The surface covered by this antibody Fv belonged to the toxin component of a toxin-antitoxin system from the Bacteroidota/Chlorobiota group. It took in helical stretches around A15 to Q26 and H56 to A68, a loop bearing R50 and D52, and a segment from Q151 to I160 that ran out of a helix into a loop. All structures and outcomes here were computed, and none was checked by experiment.

Target sequence: MRKTVVLDACVLYSASLRDFLLHLAQQKLYKPRWSDRINDEWIHNVLKNRPDLSEHSFHRLRVLMDEAFPNANVKDYDHFMGGLSLPDQGDNHVLAAAIKAKADFIVTFNIKDFPSKELITHALKSIHPDEFLTSLIKESPVKATQAFLNQVEHLNNPSIPATKLLDTFRKNNIQNSANLLENLL

Starting design: VH: EVQLVESGGGLVQPGGSLRLSCAASGFTFSRYLMHWVRQAPGKGLEWVASINVDDGSTSYADSVKGRFTISADTSKNTAYLQMNSLRAEDTAVYYCARSDGDEVTPISFPDLEYWGQGTLVTVSS VL: DIQMTQSPSSLSASVGDRVTITCRASQSGWPNILAWYQQKPGKAPKLLIYSASILQSGVPSRFSGSRSGTDFTLTISSLQPEDFATYYCQQNGGKGRFTFGQGTKVELK

Predicted starting complex, target first:
Amino acid sequence: MRKTVVLDACVLYSASLRDFLLHLAQQKLYKPRWSDRINDEWIHNVLKNRPDLSEHSFHRLRVLMDEAFPNANVKDYDHFMGGLSLPDQGDNHVLAAAIKAKADFIVTFNIKDFPSKELITHALKSIHPDEFLTSLIKESPVKATQAFLNQVEHLNNPSIPATKLLDTFRKNNIQNSANLLENLL
Amino acid sequence: EVQLVESGGGLVQPGGSLRLSCAASGFTFSRYLMHWVRQAPGKGLEWVASINVDDGSTSYADSVKGRFTISADTSKNTAYLQMNSLRAEDTAVYYCARSDGDEVTPISFPDLEYWGQGTLVTVSS
Amino acid sequence: DIQMTQSPSSLSASVGDRVTITCRASQSGWPNILAWYQQKPGKAPKLLIYSASILQSGVPSRFSGSRSGTDFTLTISSLQPEDFATYYCQQNGGKGRFTFGQGTKVELK
């Protein structure tokens, strides 16, 4: 059964990881969820750290994401905010969106910011992206491999081979997923 | 403001050579893909060549492969098209265009958002 | 190698008409990687629609795009005088390769 997951801003921040997750969703391996606030957060942080990139281009990208996955953008979750006490109050909107979406997981690198004590009352768990990805690859290795190969084929850079993209995954802290994919190629 | 200005077009005899330039401004040149697209008089658009400015990798249409070379010079923010062994059917207006690199648009999506105004190449005896 | 079949090659229309232009791709795929361009005589092409249906910034809302399988459609809901032009579809084969349709000239009736 496909899991419904909220993708935290830190997961959407990395272009290579974001793209792989979108290709996996297109292969129907899971149901992605995000919000306008999550997208505002990661886009703001990307442009802050990379002022050479275009804000215009990221606005085009978020429109593309919402069009490709019309049910992914979670709305009307503010009423859940008042009862939430995550370690960083700035993360409460992510949990609120996950409650509204009836998500199974919040996918995040920041596991400590989503303690199981707080999430379990909402039937939610946090999961590291590498753990989430390896679970998808093991469950559906043919479709997951196809999603990865589709990503390689659709990259704008003509010279990026599959091995270079796997090295990029390792640098982005999803090394177990990269190793698993490499063995399946 | 993003600007692309082509130059170097002109009249050349069959078998001759010509080098086109595309001067770019208003953006970080090394972060994008640059393209040449041509249009013969009264005809439609034909993609010619592309380069990733960051790593120098290239792609060519079959009609020009082996005769044309696309290149880029980041110190001058300029892309080039070296055209050798020119034929009458290479007569066209040559446009340069820019598309986003993979760091912004991770789903391959090379729509040509910005175009120059073109430079005419005429190959005639 | 993706082949694009654009139709019609030309059409005549009056101001206020609804205009429909079609491109058929030889292969289907995701993401929706088709763009539409407008070109006026003596001018460079201008991007209208990307990803089959997403309107480029600054393009009037009378323009729209849609997809059904391998068939892509550009629609102008109420043709304006500035819309008489040639329209091209373009599809991406990945790795910097792409193909244009042959164009559709929209002329004043």
């Amino acid at each position: 059964m496909r899991k419904t997951v909220v993708l935290d801003a830190c997961v959407l921040y990395s272009a290579s990881l974001r793209d792989f997750l979108l290709h996996l969703a297109q292969q129907k391996l899971y149901k992605p969820r995000w919000s306008d606030r999550i997208n505002d957060e990661w886009i703001h942080n990307v442009l802050k750290n990379r002022p050479d990139l275009s804000e215009h281009s990221f606005h085009r990208l978020r429109v593309l994401m919402d069009e490709a996955f019309p049910n992914a953008n979670v709305k009307d979750y503010d009423h859940f905010m008042g009862g939430l006490s995550l370690p960083d109050q700035g993360d409460n909107h992510v949990l609120a969106a996950a409650i509204k979406a009836k998500a199974d997981f919040i996918v995040t690198f920041n596991i400590k910011d989503f303690p199981s004590k707080e999430l379990i009352t909402h039937a939610l768990k946090s999961i590291h992206p590498d753990e989430f990805l390896t679970s998808l690859i093991k469950e559906s290795p043919v479709k997951a491999t196809q999603a990865f190969l589709n990503q390689v084929e659709h990259l704008n850079n003509p010279s990026i081979p599959a091995t270079k993209l796997l090295d990029t995954f390792r640098k982005n802290n999803i090394q177990n997923s990269a190793n698993l994919l490499e063995n399946l190629l | 403001e993003v600007q692309l200005v082509e130059s170097g077009g002109g009249l050349v005899q069959p078998g001759g050579s010509l080098r086109l330039s595309c001067a770019a401004s208003g953006f970080t040149f090394s972060r994008y893909l640059m393209h040449w697209v041509r249009q013969a008089p009264g005809k439609g658009l034909e993609w010619v060549a592309s380069i990733n400015v960051d790593d120098g990798s290239t792609s060519y249409a079959d009609s020009v492969k082996g005769r044309f070379t696309i290149s880029a010079d980041t110190s001058k923010n300029t892309a080039y098209l070296q055209m050798n062994s020119l034929r009458a059917e290479d007569t066209a207006v040559y446009y340069c265009a820019r598309s986003d690199g993979d760091e912004v648009t991770p789903i391959s999506f090379p729509d040509l958002e910005y175009w120059g105004q073109g430079t005419l190449v005429t190959v005639s005896s | 190698d993706i082949q694009m079949t654009q139709s019609p090659s030309s059409l005549s229309a009056s101001v206020g008409d609804r205009v429909t232009i079609t491109c058929r791709a030889s292969q289907s795929g995701w993401p929706n990687i088709l763009a539409w361009y407008q070109q006026k005589p003596g001018k460079a092409p201008k991007l209208l629609i990307y990803s089959a249906s997403i309107l480029q910034s600054g393009v009037p809302s009378r323009f729209s795009g849609s997809r059904s399988g391998t068939d892509f459609t550009l629609t102008i809901s109420s043709l304006q005088p500035e819309d008489f032009a040639t329209y091209y579809c373009q599809q991406n084969g990945g790795k910097g390769r792409f193909t244009f349709g042959q164009g559709t000239k929209v002329e004043l009736k």

Residues are numbered sequentially along each chain, not by an antibody scheme. Antibody residues are labelled heavy-chain or light-chain, and unlabelled residues belong to the target.

At the start, heavy-chain CDR-H3 stretched across the site, forming salt bridges with R50 and R60 and lying against D19, L64 and N156. CDR-H2 met N157 to S159, while light-chain W30 rested on H23, Q26, A68 and F69. Each candidate was made from, and compared with, the best design so far, called the template.

The first candidate changed light-chain Q to H at position 56 and light-chain G to P at position 96. It was far inferior by the score. Light-chain Q56 had only grazed H56 and R60, and light-chain G96 had grazed N156. The new complex could not be placed reliably, so contacts offered no explanation. Proline may have distorted CDR-L3, but neither mutation was tested alone.

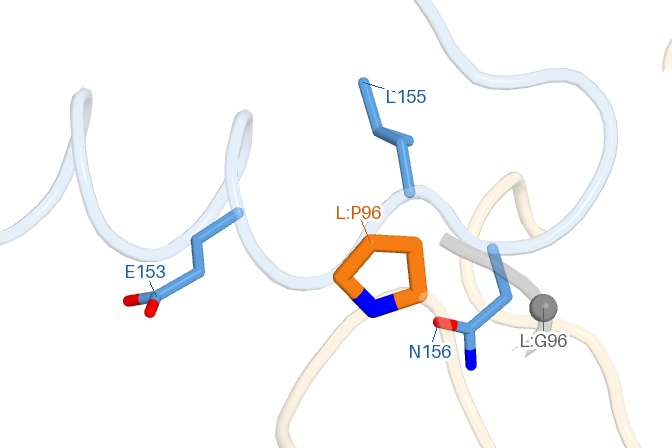
Light-chain G to P at position 96 near E153, L155 and N156, with the old side chain in gray, the new one in orange and target residues in blue. These views use one predicted model apiece and draw its polar contacts as dashes; the text counts only contacts that most of the models share.

Heavy-chain P to T at position 106, in CDR-H3, left the prediction about level. The proline had lain against A15 and D19. Threonine kept A15, reached L155 and hydrogen-bonded to D19. The pose also shifted, and hydrogen bonds around N156 and N157 were exchanged, so gains and losses may have cancelled. The template stayed as it was.

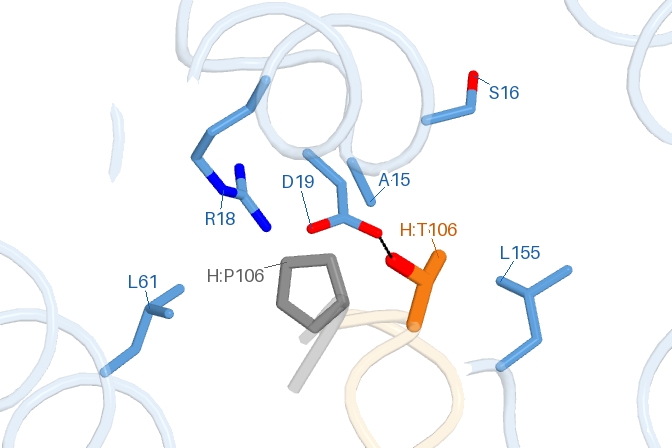
Heavy-chain P to T at position 106, with A15, R18, D19, L61 and L155.

Heavy-chain P to A at position 106 was predicted to weaken binding. No dependable pose emerged, leaving the cause uncertain. Alanine offers neither the ring that proline had set against A15 and D19 nor threonine's hydroxyl, so it may have given up packing with nothing in return.

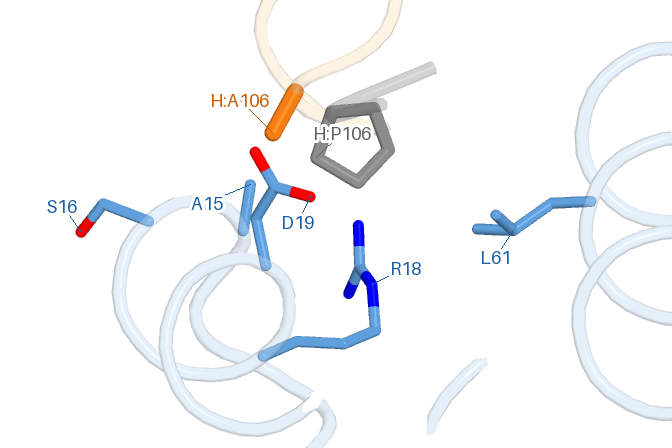
Heavy-chain P to A at position 106, with A15, S16, R18, D19 and L61.

With heavy-chain D to N at position 55, the candidate came out behind in the prediction. This CDR-H2 aspartate had hydrogen-bonded to N157 and S159. Asparagine is similar in shape but uncharged, and may have been a poorer acceptor, though the model was too uncertain to show its contacts.

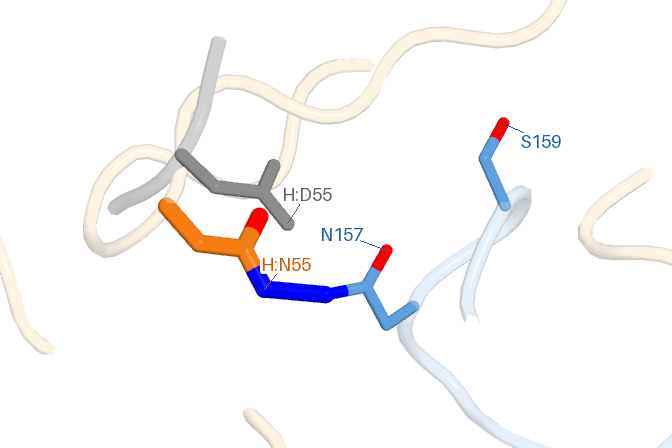
Heavy-chain D to N at position 55, beside N157 and S159.

Light-chain S to R at position 53, in CDR-L2, was predicted to improve binding. Serine had hardly reached E67, whereas arginine formed a salt bridge with it and a hydrogen bond to its backbone. A long, positive side chain apparently suited this acidic spot. Elsewhere, light-chain W30 gained a hydrogen bond to Q26, and CDR-H3 added packing on H154 and N156. This candidate became the template.

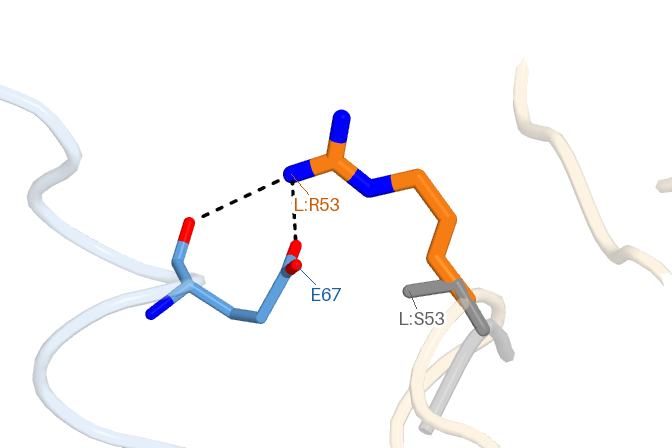
Light-chain S to R at position 53, facing E67.

Heavy-chain T to I at position 28 was paired with heavy-chain S to Y at position 108, and the predicted effect was negative. Isoleucine lay against D52 as threonine had. Heavy-chain S108, which in this template only brushed N156, gave way to a tyrosine that leaned on R60 and L64 and hydrogen-bonded to R60. Meanwhile, heavy-chain S57 left P158 and light-chain K95 lost a bond to the I160 backbone. Those losses may have outweighed the gain, and either mutation could have caused them.

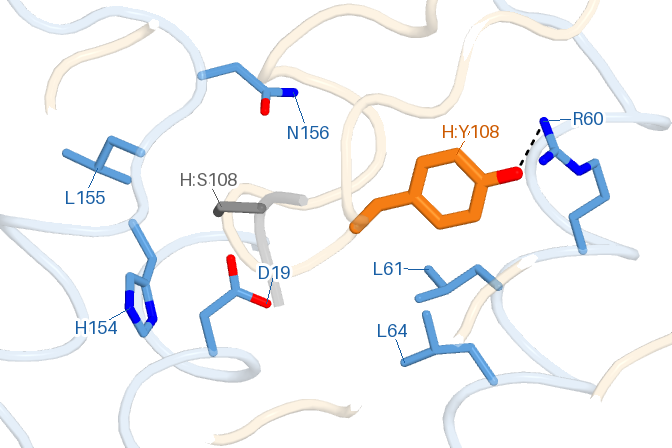
Heavy-chain S to Y at position 108, with R60, L61, L64 and N156.

Heavy-chain S to F at position 108, made alone, came out ahead in the prediction. In place of serine's faint contact with N156, the ring settled among L22, L61, L64, M65 and A68. Burial in this hydrophobic pocket probably drove the gain, and tyrosine's hydroxyl may have been what kept its ring from sitting the same way. Heavy-chain I107 let go of L64, but heavy-chain E103 and V104 picked up contacts with R18, L53 and L61. The mutation was carried forward.

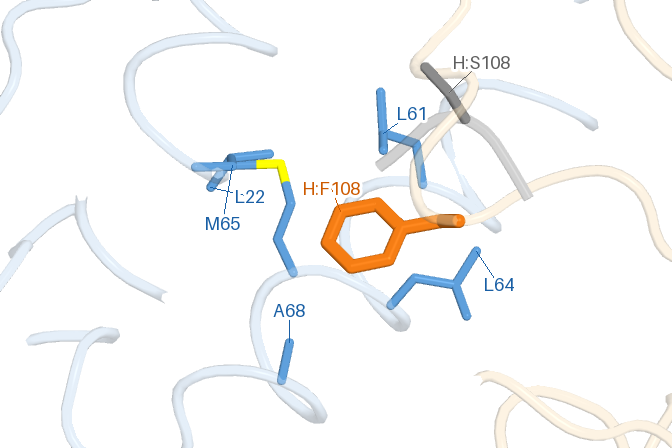
Heavy-chain S to F at position 108 among L22, L61, L64, M65 and A68, with the old binder overlaid on the new pose.

Heavy-chain I to P at position 107 was predicted to impair binding. Isoleucine had been packed against L22 and H23, while proline only skimmed them and D19. Heavy-chain residues 103 to 105 also lost contacts with L53, L61 and R18, suggesting that the shorter, rigid residue unsettled the surrounding loop.

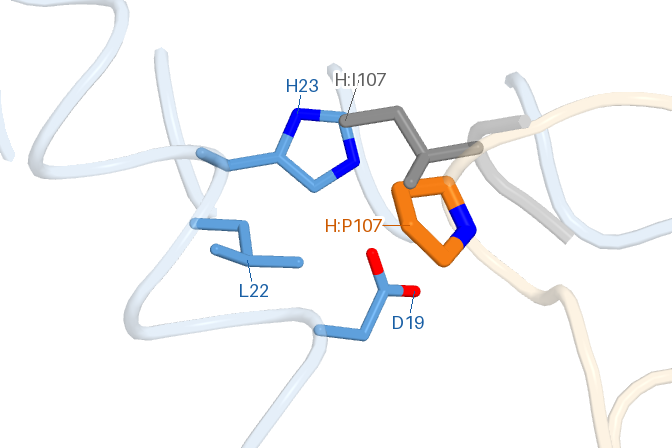
Heavy-chain I to P at position 107, near D19, L22 and H23.

A candidate with light-chain I to L at position 54 and light-chain K to R at position 95 was superior by the score. Leucine covered V63, L64 and E67 just as isoleucine had. In CDR-L3, lysine had bonded to the V152 backbone, paired main chain to main chain with L155, and touched E153 and P158. Arginine kept those bonds and added others to the backbones of N157 and I160. Its guanidinium group is well suited to bridging carbonyls, making it the likelier contributor, although it was not isolated. Both mutations entered the template.

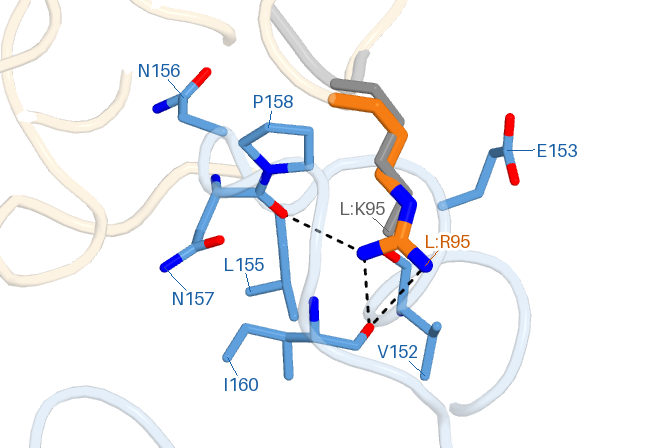
Light-chain K to R at position 95, with V152, L155, N157, P158 and I160.

For heavy-chain G to I at position 101 together with light-chain A to I at position 52, the predicted effect was negative. The glycine had been in marginal contact with N156, and neither the alanine nor the new isoleucines touched the target consistently. Backbone hydrogen bonds from heavy-chain D100 to N156 and from heavy-chain I107 to D19 disappeared. The added bulk may have disturbed the loops without supplying any packing.

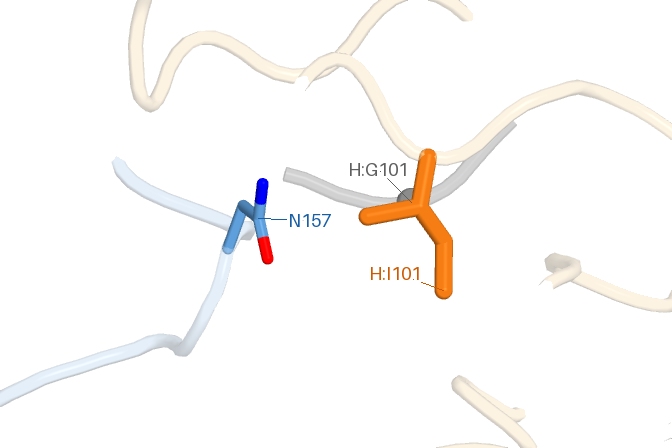
Heavy-chain G to I at position 101 near N157, with the old binder overlaid on the new pose.

Heavy-chain P to S at position 106, combined with light-chain S to G at position 51, was predicted to strengthen binding. Light-chain position 51 stayed at the fringe of L64. Proline had rested on D19 and L155; serine retained L155 and hydrogen-bonded to D19 through both side chain and backbone, which proline cannot do. Heavy-chain T105 also bonded to D19, and heavy-chain V104 took over from heavy-chain E103 in bonding to R18. Small donors plausibly suited the aspartate, though threonine had brought no gain in an earlier template and the glycine's share was unknown. Both mutations were kept.

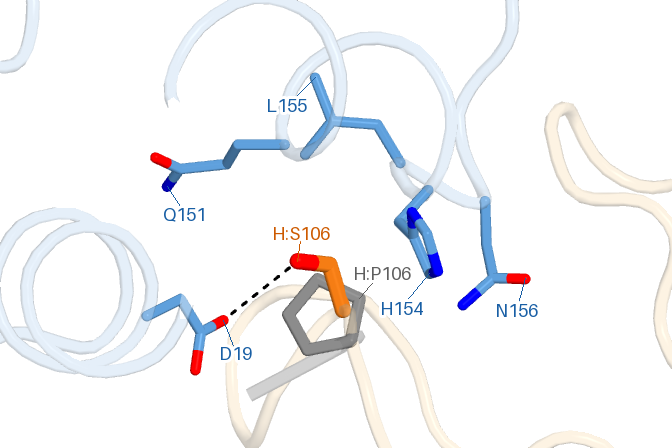
Heavy-chain P to S at position 106, with D19, H154, L155 and N156.

Heavy-chain V to L at position 104 plus light-chain W to I at position 30 fell far behind in the prediction. Leucine preserved valine's contacts with R18, S57 and F58 and added L61. Tryptophan had spanned L22, H23, Q26 and F69 and made a backbone hydrogen bond to H154, but isoleucine merely lay against N150 and H154. Heavy-chain F109 also came off R60 and L64. Losing the broad aromatic ring seemed the more probable cause, though the mutations were not separated.

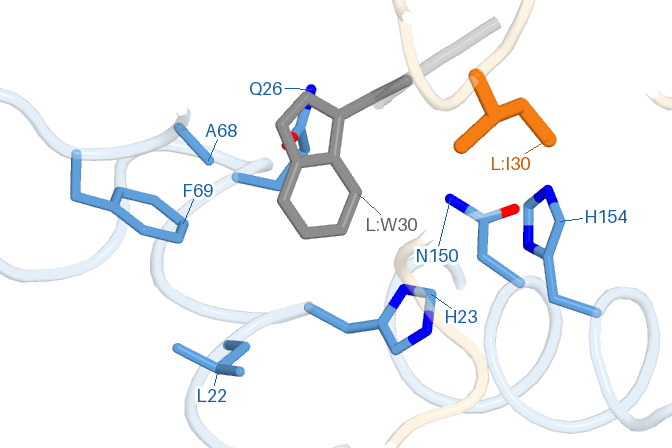
Light-chain W to I at position 30, with L22, H23, Q26, F69, N150 and H154.

Heavy-chain T to F at position 105 with heavy-chain F to M at position 108 was predicted to impair binding greatly. Threonine had hydrogen-bonded to D19 and touched L61; its replacement packed against S57, F58 and L61 without that bond. Methionine found no stable contact, abandoning the pocket that heavy-chain F108 had filled, and heavy-chain R31 lost its packing on D52 and L53. Either mutation, or both, could have displaced CDR-H3.

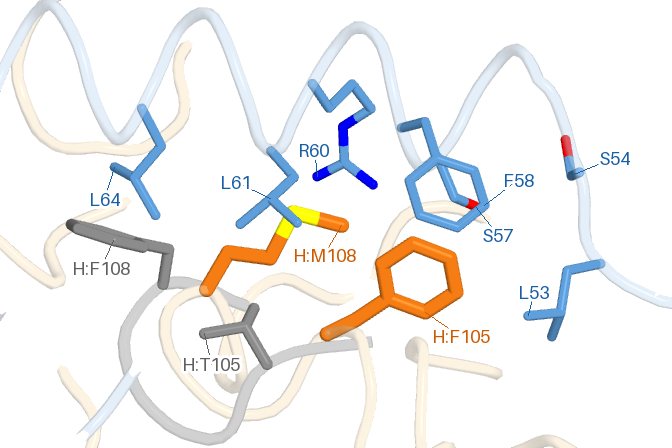
Heavy-chain T to F at position 105 and F to M at position 108, with S57, F58, R60, L61 and L64.

Heavy-chain S to P at position 106, alongside light-chain G to R at position 94, was inferior by the score. The restored proline touched D19 and L155 but lacked serine's hydrogen bonds. Arginine reached further than glycine, which had only skirted E153 and L155, forming a salt bridge with E153 and lying on H154. CDR-H2, however, lost contacts along N157 to S159. The result was consistent with serine helping at D19, but the arginine might also have carried a cost.

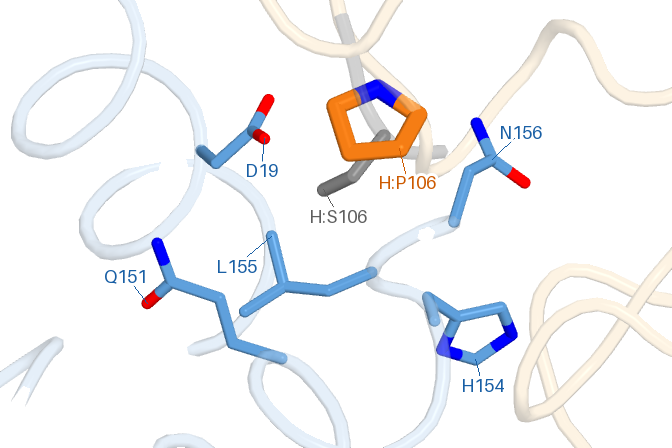
Heavy-chain S to P at position 106, with D19, H154, L155 and N156.

The best design overall carried heavy-chain S106 and F108 with light-chain G51, R53, L54 and R95. It was far superior to the start by the score, and its interface was modelled with confidence.

Final design: VH: EVQLVESGGGLVQPGGSLRLSCAASGFTFSRYLMHWVRQAPGKGLEWVASINVDDGSTSYADSVKGRFTISADTSKNTAYLQMNSLRAEDTAVYYCARSDGDEVTSIFFPDLEYWGQGTLVTVSS VL: DIQMTQSPSSLSASVGDRVTITCRASQSGWPNILAWYQQKPGKAPKLLIYGARLLQSGVPSRFSGSRSGTDFTLTISSLQPEDFATYYCQQNGGRGRFTFGQGTKVELK

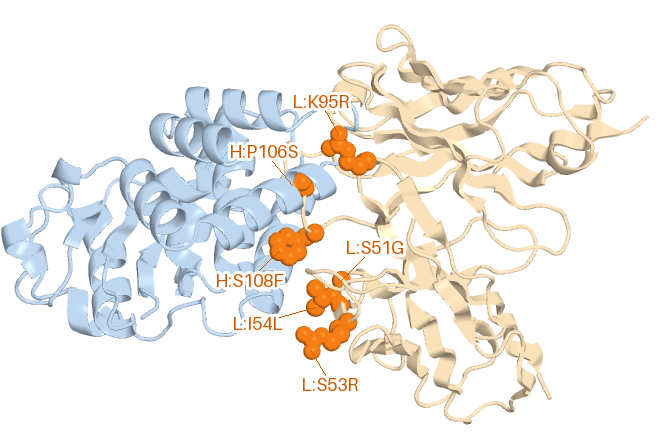
The whole final complex, with the target in pale blue, the binder in pale orange and side chains that differ from the start as orange spheres.

For this target, the predictions favored phenylalanine at heavy-chain 108 to fill the pocket of L22, L61, L64, M65 and A68, and arginine at light-chain 53 to pair with E67. They also favored keeping isoleucine at heavy-chain 107 against L22 and H23, and aspartate at heavy-chain 55 beside N157 and S159. Evidence from paired mutations pointed to small hydroxyl side chains at heavy-chain 105 and 106 for D19, tryptophan at light-chain 30 over H23, Q26 and F69, and arginine at light-chain 95 for the backbone between V152 and I160. Heavy-chain D111 and E113, opposite R60, were never varied.

The predictions disfavored alanine at heavy-chain 106, proline at heavy-chain 107 and asparagine at heavy-chain 55. Tyrosine or methionine at heavy-chain 108, isoleucine at light-chain 30 and replacements of the loop glycines at heavy-chain 101 and light-chain 94 and 96 also fared poorly in the models, though each came with another mutation.